# Changing a minibinder against a hemerythrin-like protein

A tyrosine stands near the middle of this site, among valines, methionines and leucines on a helical surface edged with acidic and polar side chains. The target is a hemerythrin-like domain-containing protein from Sedimenticola, and the binder is a 75-residue helical minibinder. All structures and binding effects here are computed, not measured, and may be mistaken.

Target sequence: MIVWSVISASARENKMSQTEESTIAGEHAVQISMIDLLRRSIKEGKSIDEKTAILDQLISYTEVHFMSEQLIMRQHSYEGYDEHDGEHDILMEQLLTINNQVLSNETRLEIKLLRELRELLLTHIATHDKKLANYLASTEN

Starting binder: QNFDYEKAAAPLKLRLFKYIMKYVPPSQQKPTLKILFPKVRKLPPETRKEVLETMLEKASNSSDEVVAMVAAELD

Backbone model:
């Protein structure tokens, strides 16, 4: 992607502000909330249209959230970029697989995949996002 | 389903816009905004207008091209 390859690193403030940290945590909470809403909708027997509407919003939200992380990682020439972005690919692949199962109304598999997605996302937040935050605070370059 | 997730996406899209203005060189901002604007168009109309007006305000130090792109989205 052209935009990501040309971002040059500049001296970054030594750490993310507390306001930015709260904003990002709020974004994760929105992602988890949509996953949990979709899981409840499946268990309640909601229509394919209703489930797809929630899933489309989750996919779009997640894409924008991951793009913002990718910009920061490229700007700082973050050594862990490939591993971190690889997890983004895995999470997006899971979302696409869930979308196929929702369209096929495979309820049992939908629930299983959403549980796995939730676990993968929470682990990603606690590990890779935390590593990125620590890196930015320590290098600030 | 009382929570409006489309409206809730507005602050995130503004954060990405802020990061584009801060981190992306001016010459590359136009291609990057072309990725963002389709996602902004999916917002509810009142929220979309508020987001675009906020983007226009934040673009005050940007190139005339970026300002024009944001203004065109308001139309």
């Amino acid at each position: 992607m052209i935009v990501w390859s040309v971002i040059s690193a500049s001296a970054r403030e030594n750490k993310m502000s507390q306001t930015e940290e709260s904003t990002i945590a709020g974004e994760h909470a929105v992602q988890i909330s949509m996953i949990d809403l979709l899981r409840r909708s499946i268990k309640e027997g909601k229509s394919i249209d209703e489930k797809t509407a929630i899933l489309d919003q989750l996919i779009s939200y997640t894409e924008v959230h991951f793009m913002s992380e990718q910009l920061i990682m490229r700007q700082h020439s973050y050594e862990g970029y490939d591993e971190h972005d690889g997890e983004h690919d895995i999470l997006m692949e899971q979302l696409l697989t869930i979308n196929n199962q929702v369209l096929s109304n495979e309820t049992r598999l939908e629930i299983k995949l959403l549980r796995e997605l939730r676990e993968l996302l929470l682990t990603h937040i606690a590990t890779h996002d935390k590593k990125l935050a620590n890196y930015l605070a320590s290098t600030e370059n | 389903q009382n929570f409006d997730y489309e409206k809730a996406a507005a602050p995130l899209k503004l954060r990405l816009f802020k990061y584009i203005m801060k981190y992306v060189p001016p010459s590359q901002q136009k291609p990057t905004l072309k990725i963002l604007f389709p996602k902004v168009r999916k917002l509810p109309p009142e929220t979309r207008k508020e987001v675009l007006e906020t983007m226009l305000e934040k673009a005050s130090n940007s190139s005339d091209e970026v300002v024009a792109m944001v203004a065109a989205e308001l139309d």

The binder's first helix runs across the target's Tyr61, Val64 and Ser68, while its second meets Glu63 and Met67. Each variant is compared with the reference, the best design so far, which is initially the starting binder. Changes always refer to binder residues.

## Tyr5Phe/Glu6Arg/Leu12Ile/Gln28Leu

This variant ranks worse, and the model cannot place it reliably. In the reference, binder Tyr5 hydrogen-bonds to target Ser33, and Leu12 sits against the target's Glu27, Tyr61, Val64 and His65. Phenylalanine lacks the hydroxyl and isoleucine branches closer to the backbone, but neither can be singled out.

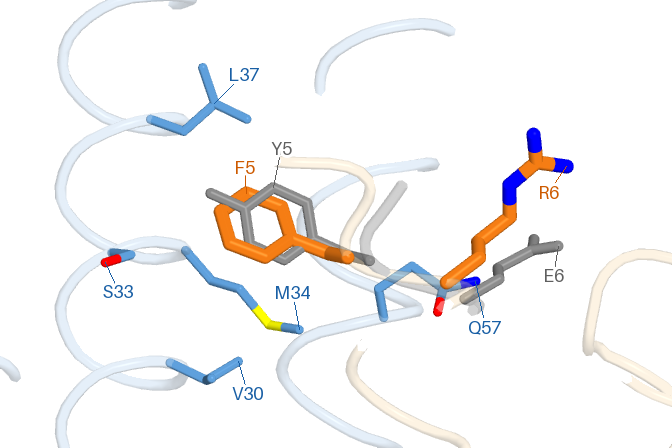
Tyr5Phe and Glu6Arg near target Ser33, Met34 and Gln57, with old side chains gray, new ones orange and target residues blue. Dashes in these pictures mark polar contacts in a single prediction; the text counts only contacts that most of the models share.

## Ala9Thr/Arg15Ala/Leu16Met/Ile35Val

Predicted binding is greatly reduced, with no dependable pose. Alanine cannot make the salt bridge to target Glu27 or the hydrogen bond to Ser68 that binder Arg15 provides. That loss may matter, though the other changes also alter residues facing the target.

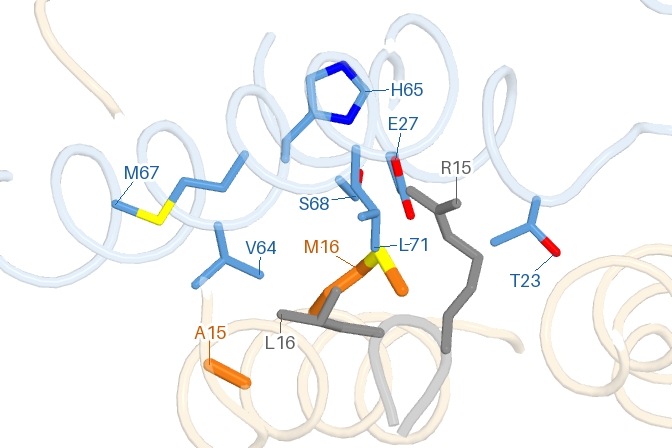
Leu16Met and Arg15Ala beside target Glu27, Val64, Met67 and Ser68.

## Arg15Tyr/Leu16Ala/Tyr19Phe/Lys39Arg

The calculation strongly disfavors this set and leaves its placement uncertain. Binder position 15 again loses the charge that pairs with target Glu27, and Ala16 offers much less surface than leucine to the target's Val64 and Met67. Either could contribute.

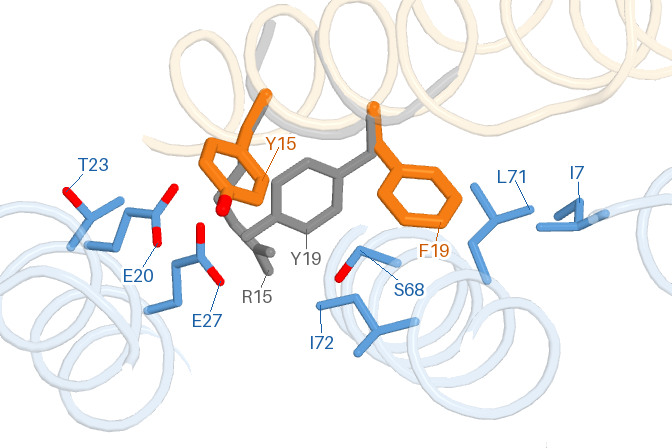
Arg15Tyr and Tyr19Phe, laid onto the reference pose, near target Glu27, Ser68 and Ile72.

## Glu6Ile

Predicted binding is unchanged, so the reference stays. Binder Glu6, in the first helix, rests on target Gln57, which isoleucine only grazes. The neighboring Tyr5 also loses its hydrogen bond to target Ser33, suggesting that neither interaction is essential.

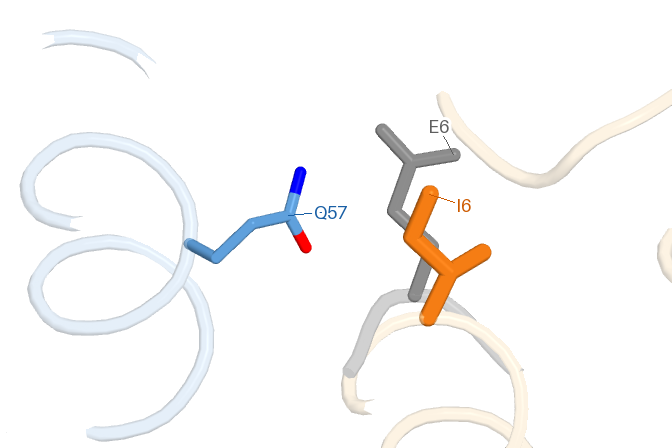
Glu6Ile next to target Gln57.

## Ala9Lys/Lys22Ser/Ile35Leu/Lys39Arg

By the model, this variant is far less likely to bind. Binder Ala9 lies against target Tyr61, where a long, charged lysine may be hard to accommodate. The second helix's contacts with target Met67 and Glu63 could also be disturbed, but no trustworthy pose emerges to settle it.

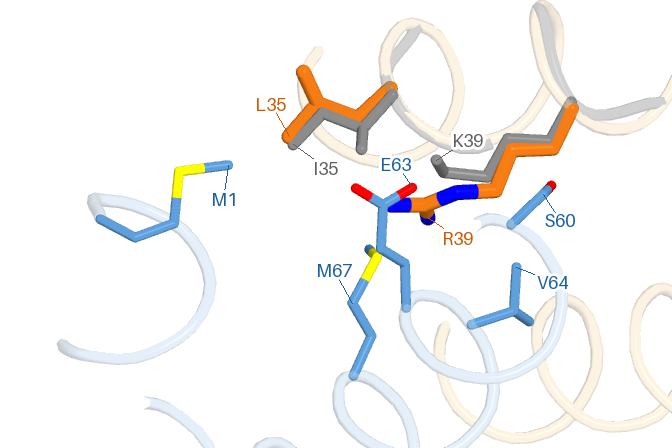
Lys39Arg and Ile35Leu, overlaid on the reference pose, near target Glu63, Val64 and Met67.

## Tyr23Met

The ranking is about the same, and the change is not kept. Late in the first helix, methionine trades the tyrosine's contact with target Ile72 for one with Leu71 and still touches Gln75. The binder shifts, bringing its Pro11 against target Glu21 and Ser22 without a net gain.

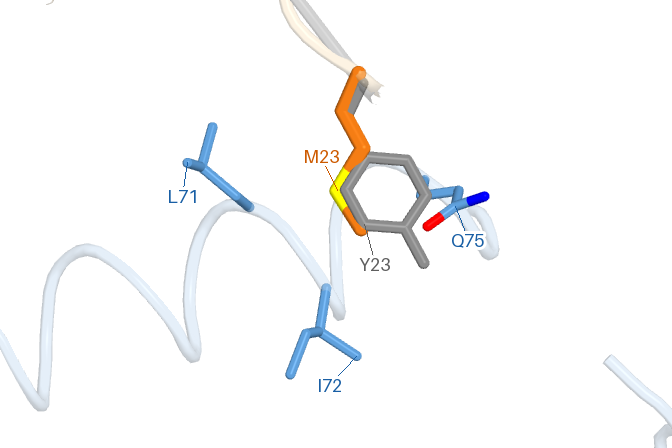
Tyr23Met near target Leu71, Ile72 and Gln75, with the old binder laid onto the new pose.

## Gln1Tyr/Glu6Gln/Lys22Leu/Gln28Asn

These changes rank worse and yield no reliable pose. Binder Gln1 and Glu6 touch target Leu37 and Gln57 in the reference, while Lys22 and Gln28 have no lasting partners. These peripheral contacts do not explain the decline.

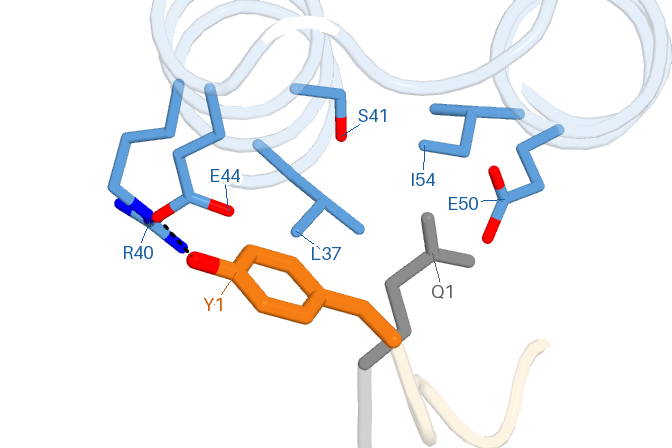
Gln1Tyr near target Leu37, Arg40 and Ile54.

## Glu6Asn/Leu12Arg/Gln28Met/Lys39Arg

Predicted binding is reduced, and the docking is uncertain. Replacing binder Leu12 with arginine brings a charge to a position that lies against target Tyr61 and Val64. That plausibly costs more than nearby Glu27 can repay, although the change is not tested alone.

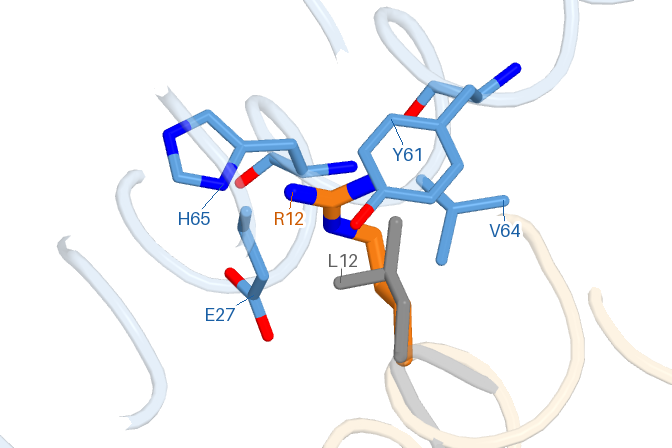
Leu12Arg, laid onto the reference pose, among target Glu27, Tyr61, Val64 and His65.

## Tyr5Ala/Glu6Asp/Lys18Arg/Pro25Arg

The calculation has no real preference, so the reference stands. Binder Ala5 keeps target Met34 and Gln57 but gives up the tyrosine's reach to Val30, Ser33 and Leu37. The binder's Phe3 now meets Val30 and Met34, and its Ala8 meets Val30, which may compensate. Asp6 hardly reaches the target, and neither new arginine finds a steady partner.

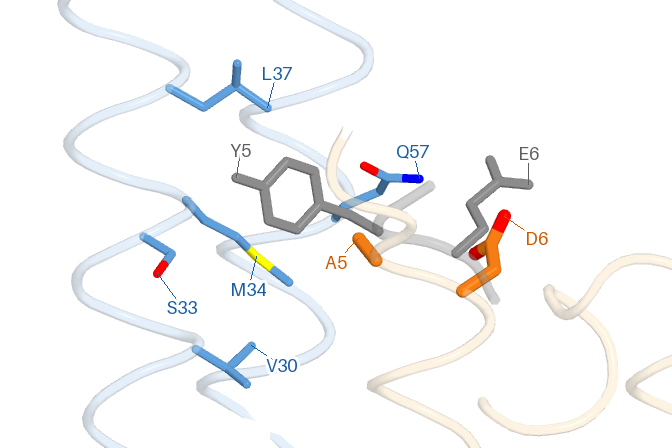
Tyr5Ala and Glu6Asp near target Val30, Met34, Leu37 and Gln57.

## Tyr19Gln

Predicted binding is essentially unchanged, and tyrosine stays. Binder Tyr19 lies on target Ser68 and Ile72, whereas glutamine hydrogen-bonds to Ser68. At this partly polar spot, the bond seems to offset the lost ring packing.

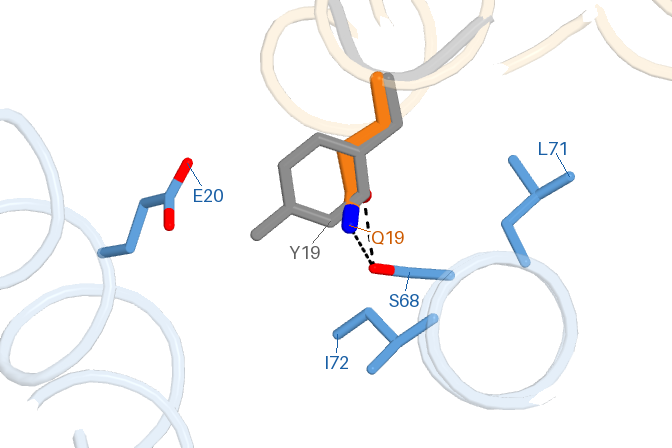
Tyr19Gln beside target Ser68 and Ile72.

## Ala8Val/Lys18Ile/Tyr23Thr/Val24Leu

This combination is disfavored by the calculation, which finds no convincing pose. Binder Thr23 may be too short to reach target Ile72 and Gln75, while Val8 and Leu24 add bulk near the target's Tyr61 and Leu71. The cause remains open.

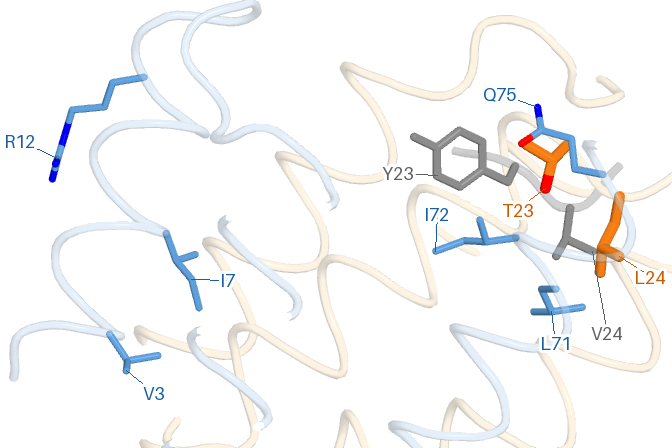
Tyr23Thr and Val24Leu near target Leu71, Ile72 and Gln75.

## Lys13Tyr

This variant ranks far better and becomes the reference. Both side chains, midway along the first helix, lie against target Val64, but a broad, uncharged ring probably covers it better than a flexible lysine. The binder also shifts: its Phe3 gains target Ser33 and Met34, and its Tyr5 leaves Val30 and Ser33 and gains Ala53. Some of the benefit may come from this reseating.

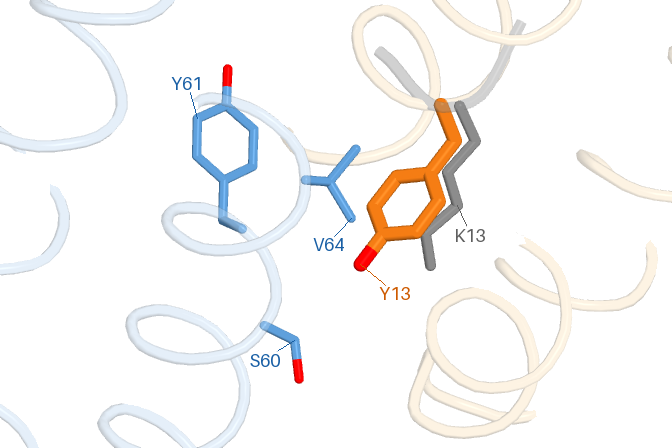
Lys13Tyr beside target Ser60, Tyr61 and Val64.

## Tyr13Met/Gln28Leu/Lys39Arg/Pro44Asp

The model rates this variant less likely to bind. Binder Met13 still touches target Val64, though without a ring. Arg39 preserves the salt bridge to target Glu63 but trades Met67 for Ser60, Asp44 loses the proline's contact with Gln57, and Leu28 has no steady partner. The result fits a preference for Tyr13 without isolating it.

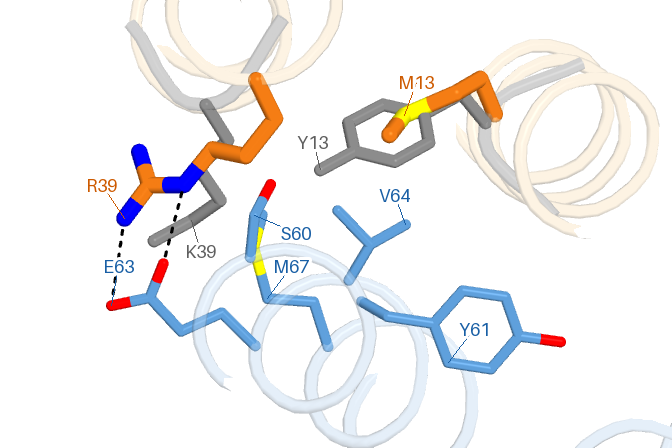
Lys39Arg and Tyr13Met near target Ser60, Glu63, Val64 and Met67.

## Phe3Tyr/Tyr5Val/Tyr19Arg/Gln28Met

Predicted binding falls sharply. In a shifted pose, binder Arg19 forms a salt bridge with target Glu20 and hydrogen bonds with Ser68. However, Tyr3 loses the phenylalanine's hold on target Ser33 and Met34, Val5 retains only Met34, and binder Lys42 loses its salt bridge to Glu63. These losses appear to outweigh the new polar bonds.

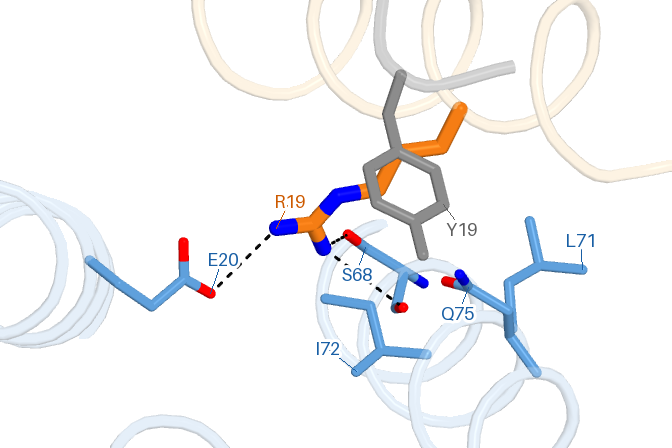
Tyr19Arg near target Glu20, Ser68, Ile72 and Gln75.

## Tyr5Phe

On its own, this change ranks worse. The ring leaves target Ala53, Ile54 and Gln57 for Val30 and Ser33, keeping Met34 and Leu37. Binder Phe3 loses Ser33 and Met34, and the backbone of binder Lys42 loses a hydrogen bond to Gln57. Since the earlier Ala5 variant is tolerated with Phe3 engaged, displacement of Phe3 is a likelier explanation than any strict need for the hydroxyl.

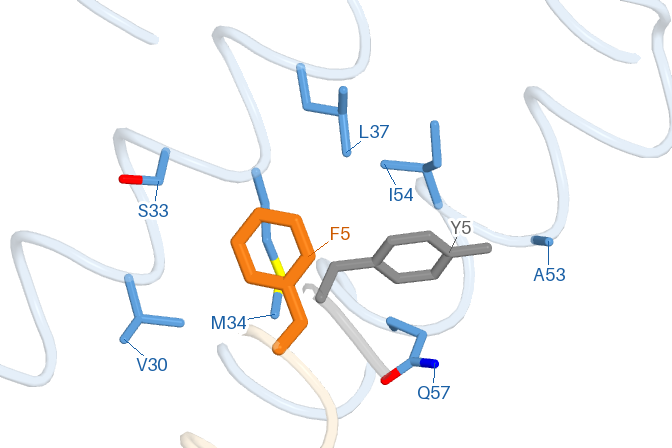
Tyr5Phe among target Val30, Ser33, Met34, Ala53 and Gln57.

## Leu16Val/Thr32Tyr/Ile35Arg/Lys49Arg

Predicted binding is improved, and the whole set passes into the reference. As the pose shifts, binder Val16 adds target Val64 to the leucine's contacts with Met67 and Ser68. In the second helix, Tyr32 keeps target Leu71, gains Met67 and hydrogen-bonds to Arg74. Arg35 still lies on Met67 and adds a hydrogen bond to Gln70.

Both longer side chains seem suited to covering a nonpolar patch while reaching its polar rim. Arg49, in the third helix, makes no steady contact. No single change can take the credit.

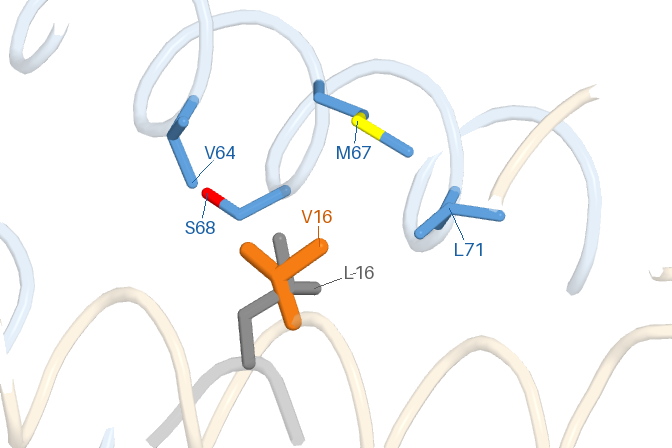
Leu16Val beside target Val64, Met67, Ser68 and Leu71.

## Ala9Val/Leu12Met/Val16Ile/Lys42Tyr

The calculation disfavors this variant. Binder Val9 gains firmer contact with target Tyr61, and Met12 adds Glu27 and a backbone hydrogen bond with Ser22. But the pose moves, the binder's Ile16 and Tyr32 lose target Met67, and Tyr42 forfeits the lysine's salt bridge to Asp56. The extra bulk may keep the binder from seating as well.

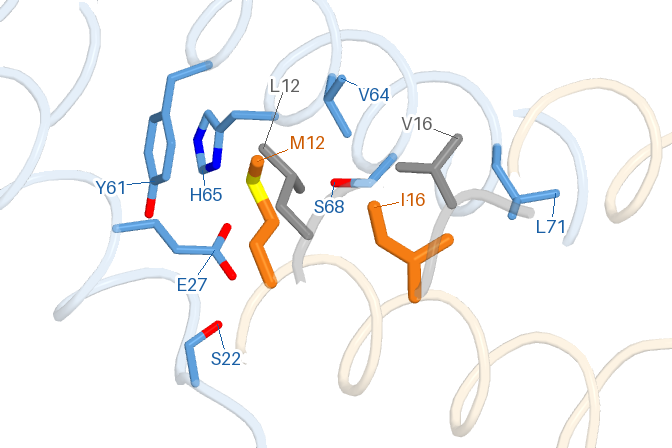
Leu12Met and Val16Ile near target Ser22, Tyr61, Val64 and Ser68.

## What the target asks of a binder

The best design carries Lys13Tyr/Leu16Val/Thr32Tyr/Ile35Arg/Lys49Arg. It ranks far better than the start, and its interface is predicted with confidence.

Final binder: QNFDYEKAAAPLYLRVFKYIMKYVPPSQQKPYLKRLFPKVRKLPPETRREVLETMLEKASNSSDEVVAMVAAELD

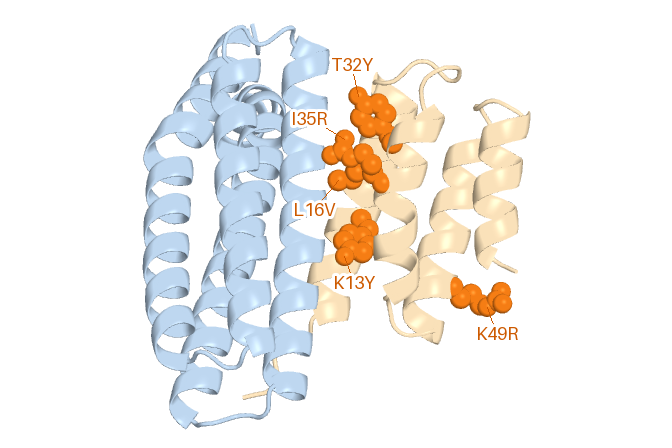
The final complex, with the target pale blue, the binder pale orange and side chains that differ from the start as orange spheres.

The predictions favor uncharged cover over the target's Tyr61, Val64 and Met67, supplied by binder Leu12, Tyr13, Val16, Ile20 and Leu36. The aromatic ring at position 13 has the clearest individual support. Binder Phe3 and Tyr5 extend the cover to target Met34, and Tyr19 extends it to Leu71 and Ile72.

Around this core, the favored design uses long side chains with polar ends. Binder Arg15, Lys39 and Lys42 pair with target Glu27, Glu63 and Asp56, respectively, while Tyr32 and Arg35 cross Met67 to bond with Arg74 and Gln70. Binder positions 6, 19 and 23 tolerate the single changes tried in the starting design.

The calculation disfavors phenylalanine at binder position 5. More tentatively, because they occur only in combinations, the changes to avoid are losing the positive charge at 15 or 42, adding charge at 9 or 12, and giving up the packing around target Met34 or Met67.